The target was a metal-binding protein from Gammaproteobacteria, with this sequence: MSSIHGHEVLQMMLDAGESFTTERLIAAIEKRFGHDARFHTCSASDMTAAALVEFLTERGKFIPLEAGFTTSASKICQH

The starting design was an antibody Fv, its heavy chain (HC) and light chain (LC) each numbered sequentially: VH: QVQLVQSGAEVKKPGASVKVSCKAFGYTLTTKTIHWVRQAPGQGLEWVGWIFFGDGSTNYAQKFQGRVTMTRDTSISTAYMELSRLRSDDTAVYYCARGQLGEGLSGIWGQGTMVTVSS VL: DIQMTQSPSSVSASVGDRVTIACRASESVSDDLNWYQQRPGKAPQLLIYAGDSLASGVPSRFSGSGSGTDFTLTINSLQPEDFATYYCQQIYGSDYTFGGGTKLEIK

This is the structural model for those sequences.
């Protein structure tokens, strides 16, 4: 299976138009891309969905809300 | 409420190993990363590595490859760092730290564990 | 290996001053740059993440700017509790290297 870029996850969140919790986002990623999918970014590779979500969190790619988070187009990496 | 509590100070001889624990209170670590950072007396911060609680994956600083092992026990929300083949320049305070909690939270640090390596 | 160079290594300033601390990376780290405050005898605390995002609970007199290789931490209207050492850290590469630190002394 080819690796999926984290941009695709951020784009999925934008397209959904809803907020997420960590658990709901992981579930949505697995539903969209498959339970065994692997993810990468410009600076990291071979991540599970859960690992990718934490990676993106630590790098400020999510916008906090009262009961979860969203993202924005400006958070999508342009590398 | 949200805290990381580390095990107590250790005194070791060169060549020994040390295992430092870091227990989380007030939240779950299931999808979170714990970083280990050390600081020798009078010196700056040095990143040792991280462990991701979700799958136990690790990333060690190149300097520590082959000497450090990070593990976790999800049932008690505890991370461990073991450093082997200790030498005097491993004398430092060892901190565990959480990355961002999501939802706007800043990183949370343990109180530090002094490890002294002396003959 | 991405090396992080902080300047100055120490600075002395008065309450109410504006202080600026610089951090330069040996290669681009995008915006994957954190700033920490460490008071004497205490664990470090996160101030800024993603180059310019203020961590929760951090006073607004702290701000971060920059991207790529050149980053700045600014403290506006310096307060007595800001006496500390400040570190930058990149989390772009495989090793998450810190800068050497900047000690801020209050006159």
């Amino acid at each position: 299976m080819s690796s999926i870029h984290g941009h695709e996850v951020l784009q999925m969140m934008l397209d959904a138009g809803e907020s997420f919790t960590t658990e709901r986002l992981i579930a949505a990623i697995e539903k969209r891309f498959g339970h065994d999918a692997r993810f990468h970014t410009c600076s990291a590779s071979d991540m599970t969905a859960a690992a990718l979500v934490e990676f993106l969190t630590e790098r400020g790619k999510f916008i906090p809300l009262e009961a979860g988070f969203t993202t924005s187009a400006s958070k999508i990496c342009q590398h | 409420q949200v805290q990381l509590v580390q095990s107590g100070a250790e005194v070791k001889k060169p060549g020994a190993s040390v295992k430092v624990s870091c227990k989380a209170f007030g939240y779950t670590l299931t999808t979170k990363t714990i970083h280990w950072v050390r600081q020798a007396p009078g010196q700056g911060l040095e990143w040792v590595g991280w462990i991701f609680f979700g799958d136990g994956s690790t990333n060690y600083a190149q300097k520590f490859q082959g000497r450090v092992t990070m593990t976790r026990d999800t049932s008690i929300s505890t991370a461990y760092m073991e450093l082997s083949r200790l030498r005097s320049d491993d004398t430092a305070v060892y901190y565990c730290a959480r990355g961002q909690l999501g939802e706007g939270l800043s990183g949370i640090w343990g109180q530090g564990t002094m490890v002294t390596v002396s003959s | 290996d991405i090396q992080m160079t902080q300047s100055p290594s120490s600075v002395s300033a008065s309450v109410g001053d504006r202080v600026t601390i610089a951090c330069r990376a040996s290669e681009s780290v995008s915006d994957d740059l954190n700033w920490y405050q460490q008071r004497p005898g205490k664990a470090p605390q996160l101030l800024i993440y993603a180059g310019d995002s203020l961590a929760s609970g951090v006073p607004s007199r702290f701000s971060g700017s920059g991207s790529g290789t050149d980053f700045t931490l600014t403290i506006n209207s310096l307060q007595p509790e800001d006496f500390a050492t400040y570190y930058c850290q990149q989390i772009y590469g495989s090793d998450y290297t810190f800068g050497g630190g900047t000690k801020l002394e209050i006159k």

All structures and binding outcomes described here were computed predictions, and none was measured.

The first candidate combined HC K32Y in CDR-H1 with LC S30H in CDR-L1, and it ranked far lower than the starting design. HC K32 had formed a salt bridge with E54, on a target helix, while LC S30 had only grazed target H79. The edited antibody could not be placed reliably on the target. Loss of the charge pair was the likelier cause, although the two edits were not separated.

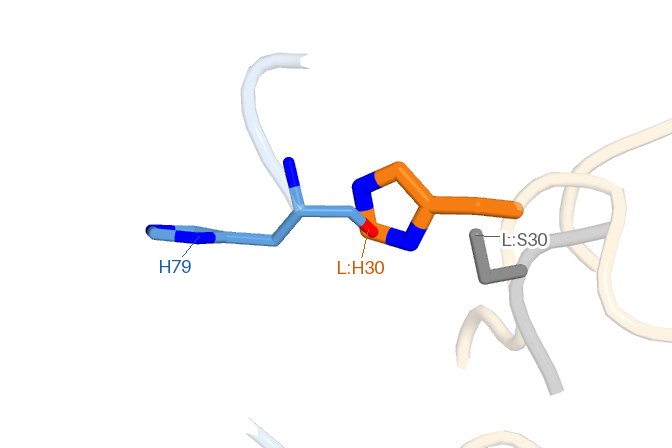
LC S30H near target H79, with the old side chain gray, the new one orange and the target blue, as in all close-ups. The close-ups each come from a single predicted structure, whose polar contacts are dashed; the discussion ignores those that don't recur across predictions.

HC Q100R, in CDR-H3, sharply decreased predicted affinity. The glutamine had lightly touched target E54, T57 and E58, and with arginine no dependable binding mode emerged. A positive charge might seem suited to two nearby glutamates, but the longer side chain may have lacked room to reach them favorably.

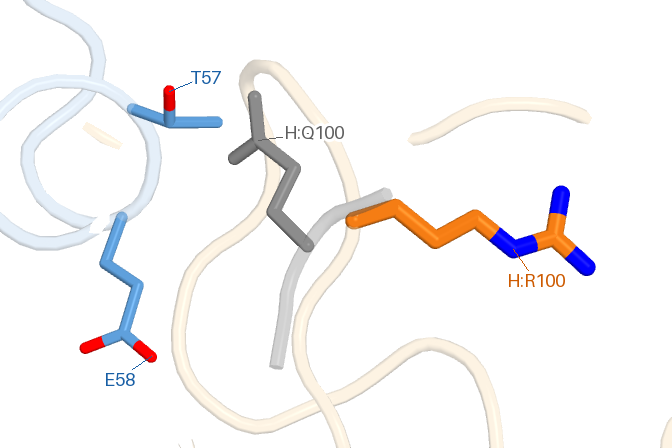
HC Q100R beside target T57 and E58.

The next candidate carried HC K32H alone and was predicted to bind much more weakly. The model found no convincing complex once the lysine that paired with target E54 was gone. Histidine is shorter and mostly uncharged at neutral pH, so this result, like the earlier one with tyrosine, suggested that the position needed the reach and charge of lysine.

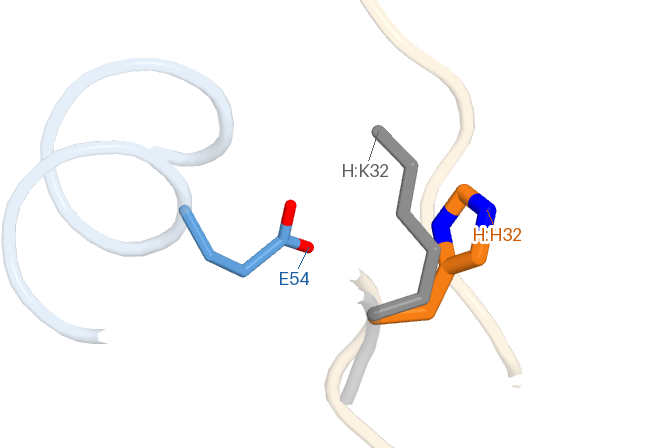
HC K32H beside target E54.

HC T33R in CDR-H1, together with HC F52N in CDR-H2, ranked lower. HC T33 had rested against target E54 and made a backbone hydrogen bond to it, while HC F52 had covered target A50, A51 and E54. The new contacts remained uncertain. Asparagine would be a poor substitute for an aromatic ring over two alanines, and arginine might have crowded the helix, but neither edit could be blamed individually.

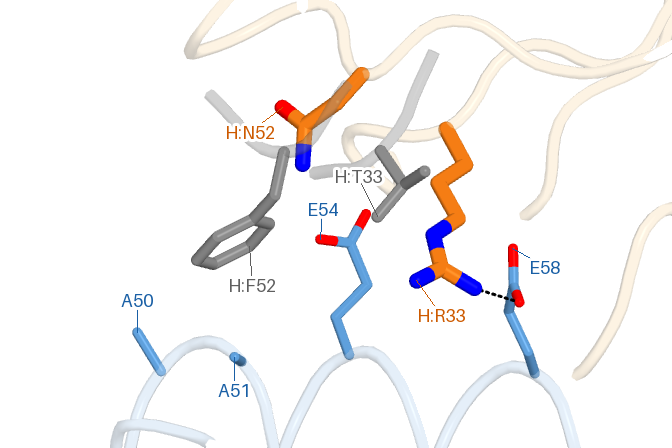
HC T33R and HC F52N with target A50, A51, E54 and E58.

Pairing HC E103L in CDR-H3 with LC S30Y made the antibody far less likely to bind, by the model. HC E103 had held no steady contact, and LC S30 had merely brushed target H79. The candidate had no well-defined position on the target, and the sparse earlier contacts did not explain so large a loss.

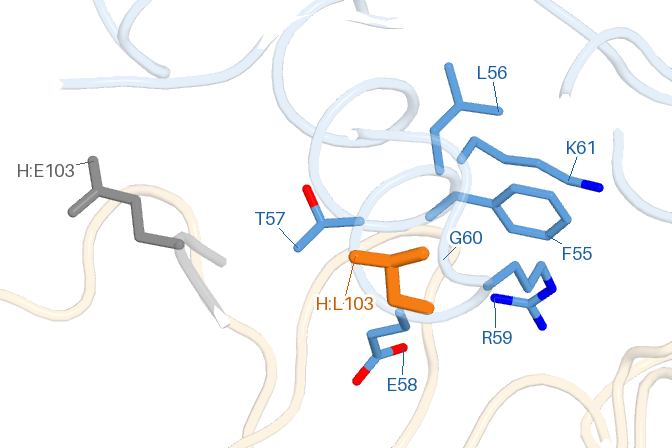
HC E103L, laid onto the earlier design's pose, near target residues F55 through K61.

LC I91D, in CDR-L3, was predicted to be very harmful. The isoleucine had lain against target R59 and made a backbone hydrogen bond to it, whereas the aspartate variant gave no trustworthy complex. Although aspartate can pair with arginine, the inference was that this position needed a nonpolar surface against the arginine's long side chain, where a partly buried charge would be costly.

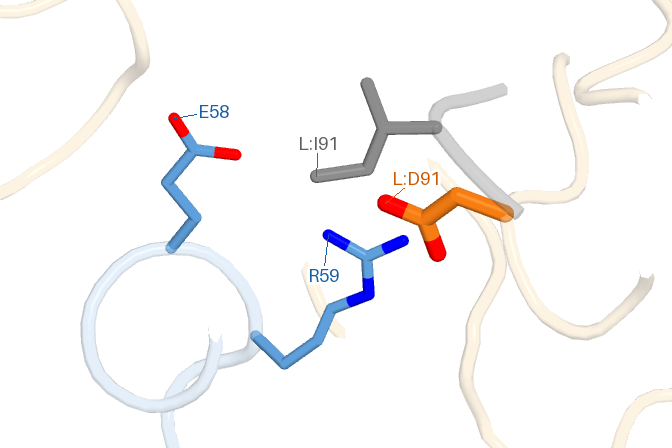
LC I91D beside target E58 and R59.

With HC T31H in CDR-H1 and HC S57N in CDR-H2, predicted affinity increased. HC T31 had contacted only target T22. The histidine kept that contact, extended to target I26 and A50, and formed a hydrogen bond with target E23, as suits a larger ring bearing polar nitrogens. HC position 57 made no steady contact before or after. The contacts therefore pointed to the histidine, though no candidate isolated it. Both edits were carried forward in the best design so far.

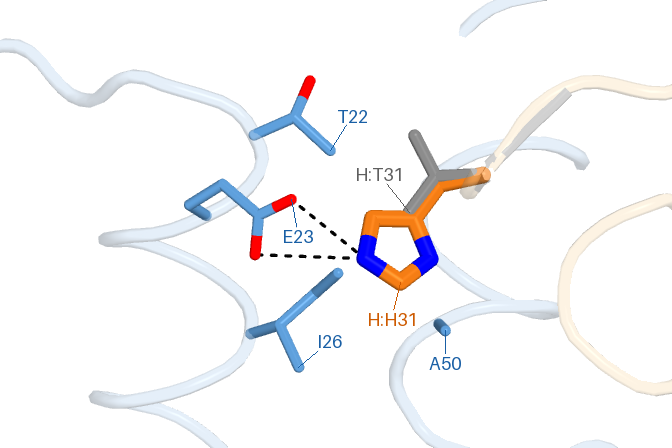
HC T31H among target T22, E23, I26 and A50.

HC T33F was then combined with LC G51A in CDR-L2, and the candidate ranked far below the best design so far. The phenylalanine lay against target A51, E54 and F55, without threonine's backbone hydrogen bond, and LC position 51 remained out of steady contact. The antibody also shifted on the target. HC D55 gained packing and a hydrogen bond with target T48, and HC N57 bonded to the backbone of target D46. In exchange, the HC H31 hydrogen bond to target E23 disappeared, along with LC Y92 packing against target S43 and a salt bridge that LC D32 had by then formed with target R59. These losses apparently outweighed the gains.

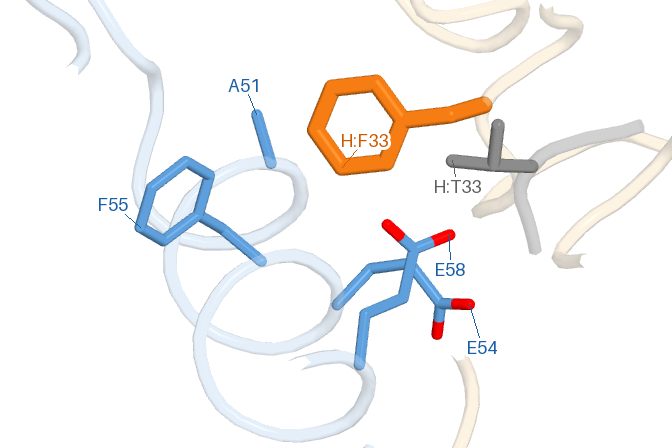
HC T33F with target A51, E54, F55 and E58.

A candidate with HC G102S in CDR-H3 and LC D32F in CDR-L1 was predicted to bind far more weakly. HC G102 had just reached target P64, and LC D32 had both leaned on target R59 and paired with its charge. No reliable arrangement was found after the edits. Phenylalanine removed the negative charge and serine may have restricted the loop's backbone, so either could have contributed.

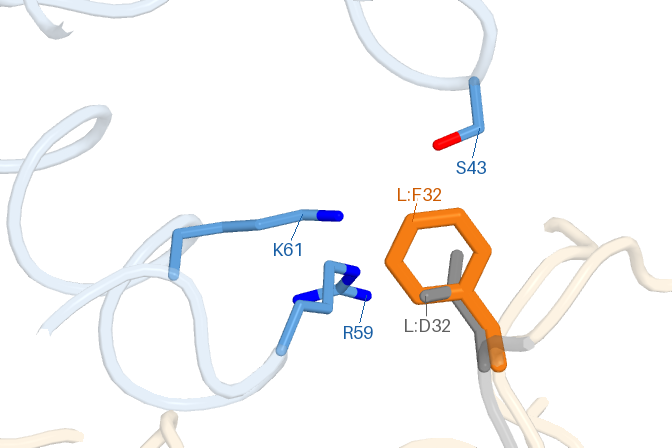
LC D32F, laid onto the earlier design's pose, near target S43, R59 and K61.

HC T33F on its own ranked lower than the best design so far. The ring contacted target E54, F55 and E58, but the backbone hydrogen bond to E54 was lost, as was the salt bridge between LC D32 and target R59. LC Y92 traded its packing against target S43 for a backbone hydrogen bond. In this setting the added nonpolar contact seemed not to repay those losses. The decline was smaller than with LC G51A included, which suggested that the alanine had added to the earlier harm.

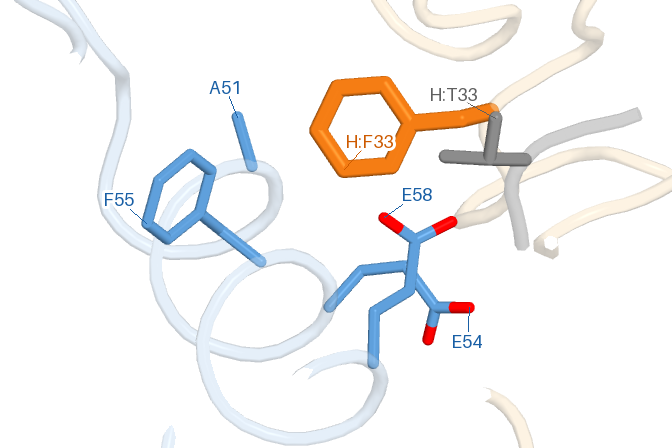
HC T33F beside target A51, E54, F55 and E58.

HC G99Y, in CDR-H3, was predicted to be helpful and became part of the best design so far. Glycine had made no steady contact, and tyrosine only skimmed target E58. So light a touch hardly explained the gain. The ring may have filled empty space, or replacing a flexible glycine may have steadied the loop.

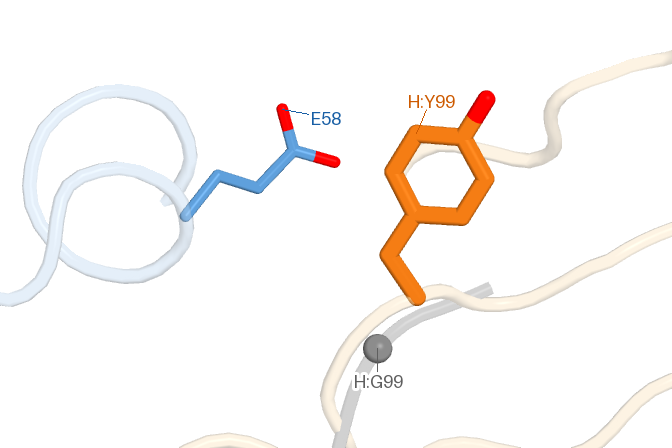
HC G99Y near target E58.

LC D32W caused a large decrease in predicted affinity. Aspartate had supplied packing and a salt bridge to target R59, and the tryptophan variant could not be positioned with confidence. Aromatic rings often stack well on arginine, but this single edit, in line with the earlier phenylalanine candidate, implied that a small acidic side chain fitted better here.

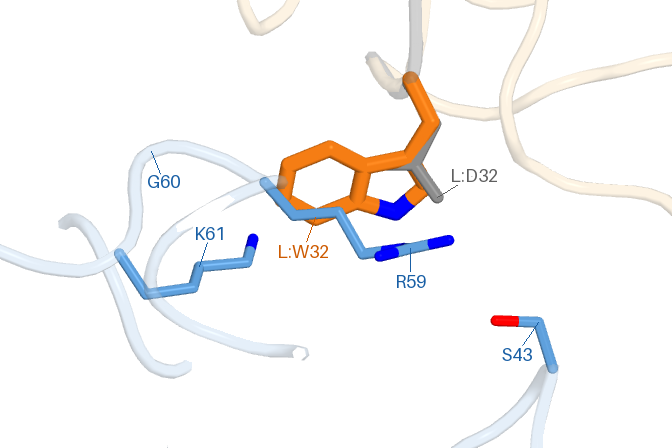
LC D32W, laid onto the earlier design's pose, near target S43, R59, G60 and K61.

The candidate carrying HC Y99R was less likely to bind, by the model. Where tyrosine had made glancing contact with target E58, arginine pressed against it and formed a salt bridge, and HC L101 gained contact with target T57. The richer contacts did not account for the poorer outcome. One possibility was that stripping water from the charged groups cost more than their pairing returned.

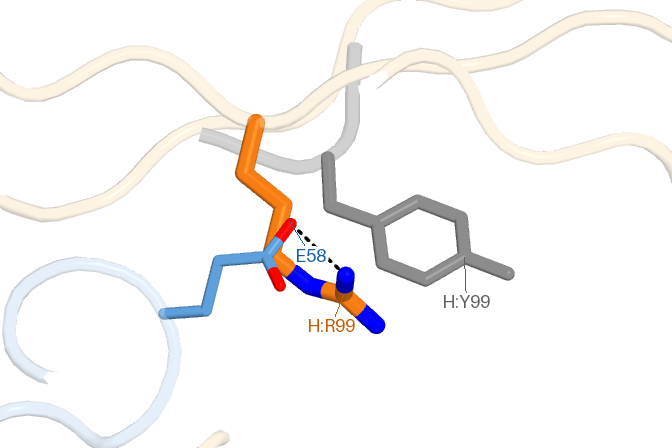
HC Y99R beside target E58.

HC E103Y with LC Y92L, in the third CDR of each chain, ranked lower. HC E103 had by this stage lightly touched target P64, G68 and F69, and the tyrosine settled against F69. Meanwhile, leucine at LC position 92 kept only a trace of tyrosine's contact with target S43. The loss at S43 may have exceeded any gain at F69, but the two effects could not be told apart.

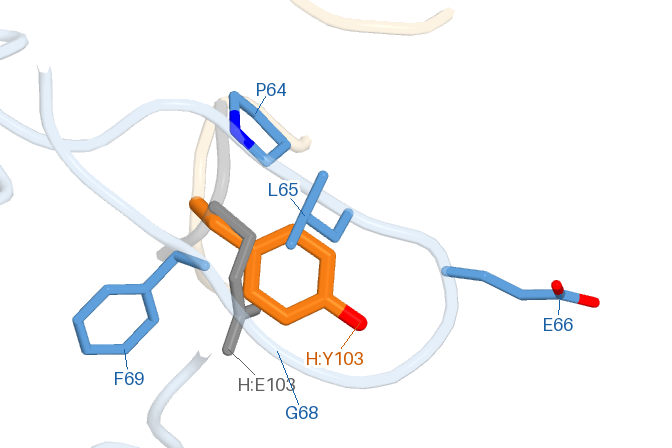
HC E103Y near target P64, L65, E66, G68 and F69.

HC T33F was tried again, now in the design containing HC Y99, and the candidate was predicted to bind more tightly. In place of threonine's packing and backbone hydrogen bond at target E54, the ring spanned target A51, E54, F55 and E58. HC K32 added packing against E54, and LC Y92 gained a backbone hydrogen bond to target S43 while keeping its packing there. The LC D32 salt bridge to target R59 was again lost. Only HC G99Y distinguished this candidate from the earlier one with HC T33F alone, so the tyrosine plausibly helped to seat the phenylalanine along the helix. The edit was carried forward.

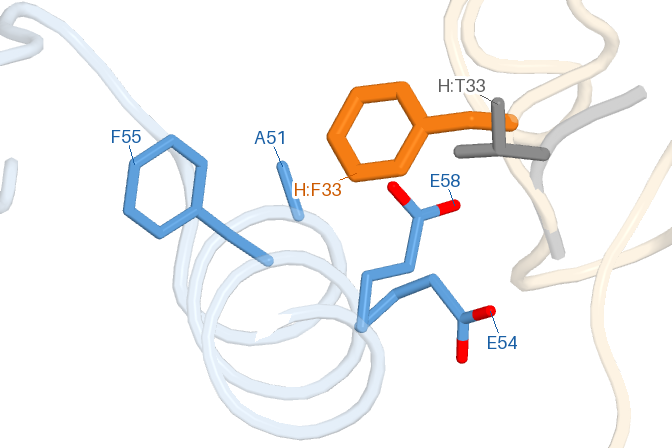
HC T33F, in the design containing HC Y99, with target A51, E54, F55 and E58.

HC F33Y combined with LC D32I ranked far lower than the best design so far. HC F33 had covered target A51, E54, F55 and E58, and LC D32 had still rested against target R59. The edited antibody found no credible placement. A hydroxyl may have been hard to accommodate against the helix, or the branched, nonpolar isoleucine may have suited R59 poorly, and the pair left that question open.

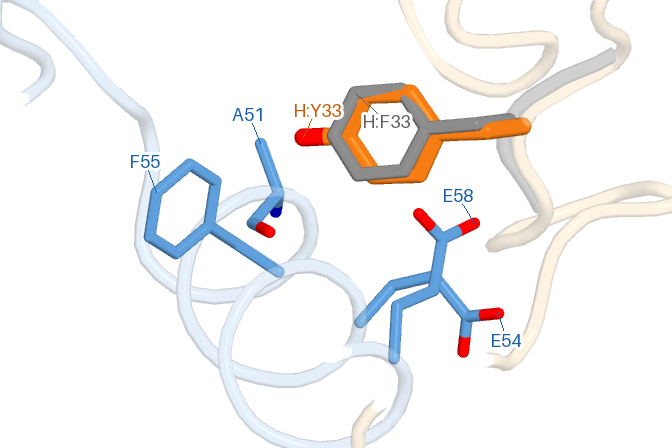
HC F33Y, laid onto the earlier design's pose, with target A51, E54, F55 and E58.

The best design overall carried HC T31H, T33F, S57N and G99Y with an unchanged LC. It ranked far higher than the start, and its interface was predicted with confidence. Its sequence was: VH: QVQLVQSGAEVKKPGASVKVSCKAFGYTLTHKFIHWVRQAPGQGLEWVGWIFFGDGNTNYAQKFQGRVTMTRDTSISTAYMELSRLRSDDTAVYYCARYQLGEGLSGIWGQGTMVTVSS VL: DIQMTQSPSSVSASVGDRVTIACRASESVSDDLNWYQQRPGKAPQLLIYAGDSLASGVPSRFSGSGSGTDFTLTINSLQPEDFATYYCQQIYGSDYTFGGGTKLEIK

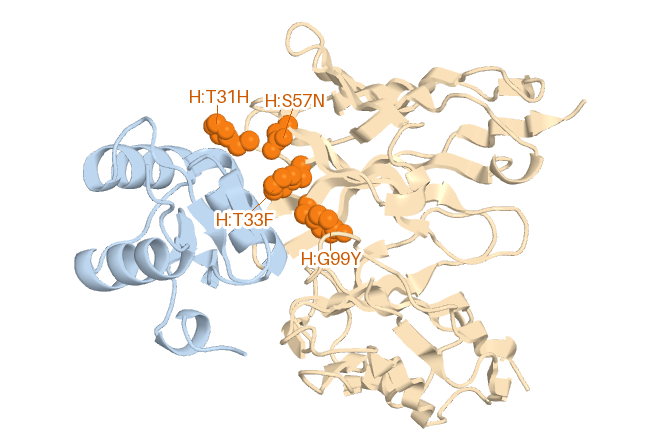
The final complex, with the target pale blue, the antibody pale orange and the side chains that differ from the start as orange spheres.

Taken together, the predictions favored a binder that covered the target's helical face from A50 to R59 with rings and a few well-placed polar groups. On the HC, this meant lysine at 32 to pair with target E54, phenylalanine at 52 over target A50 and A51, and histidine at 31, introduced alongside HC N57, to reach target E23 and I26. Tyrosine was preferred at HC 99, against target E58, and phenylalanine at HC 33 was favored only when that tyrosine was present. HC H35 and L105 also met target E58, and HC L101 lay against target T57, P64 and F69, though these positions were never varied.

On the LC, the favored arrangement surrounded target R59 with a small acidic residue at 32, nonpolar isoleucine at 91 and a hydrogen-bonding tyrosine at 96, while LC Y49 and Y92 contacted target G60 and S43, respectively. The predictions argued against removing the charge at HC 32 or placing bulky nonpolar residues at LC 32. They also disfavored adding a charge merely because an opposite one lay nearby, as with arginine at HC 99 or 100 and aspartate at LC 91. How a side chain fitted among its neighbors appeared to matter more than the contacts it added.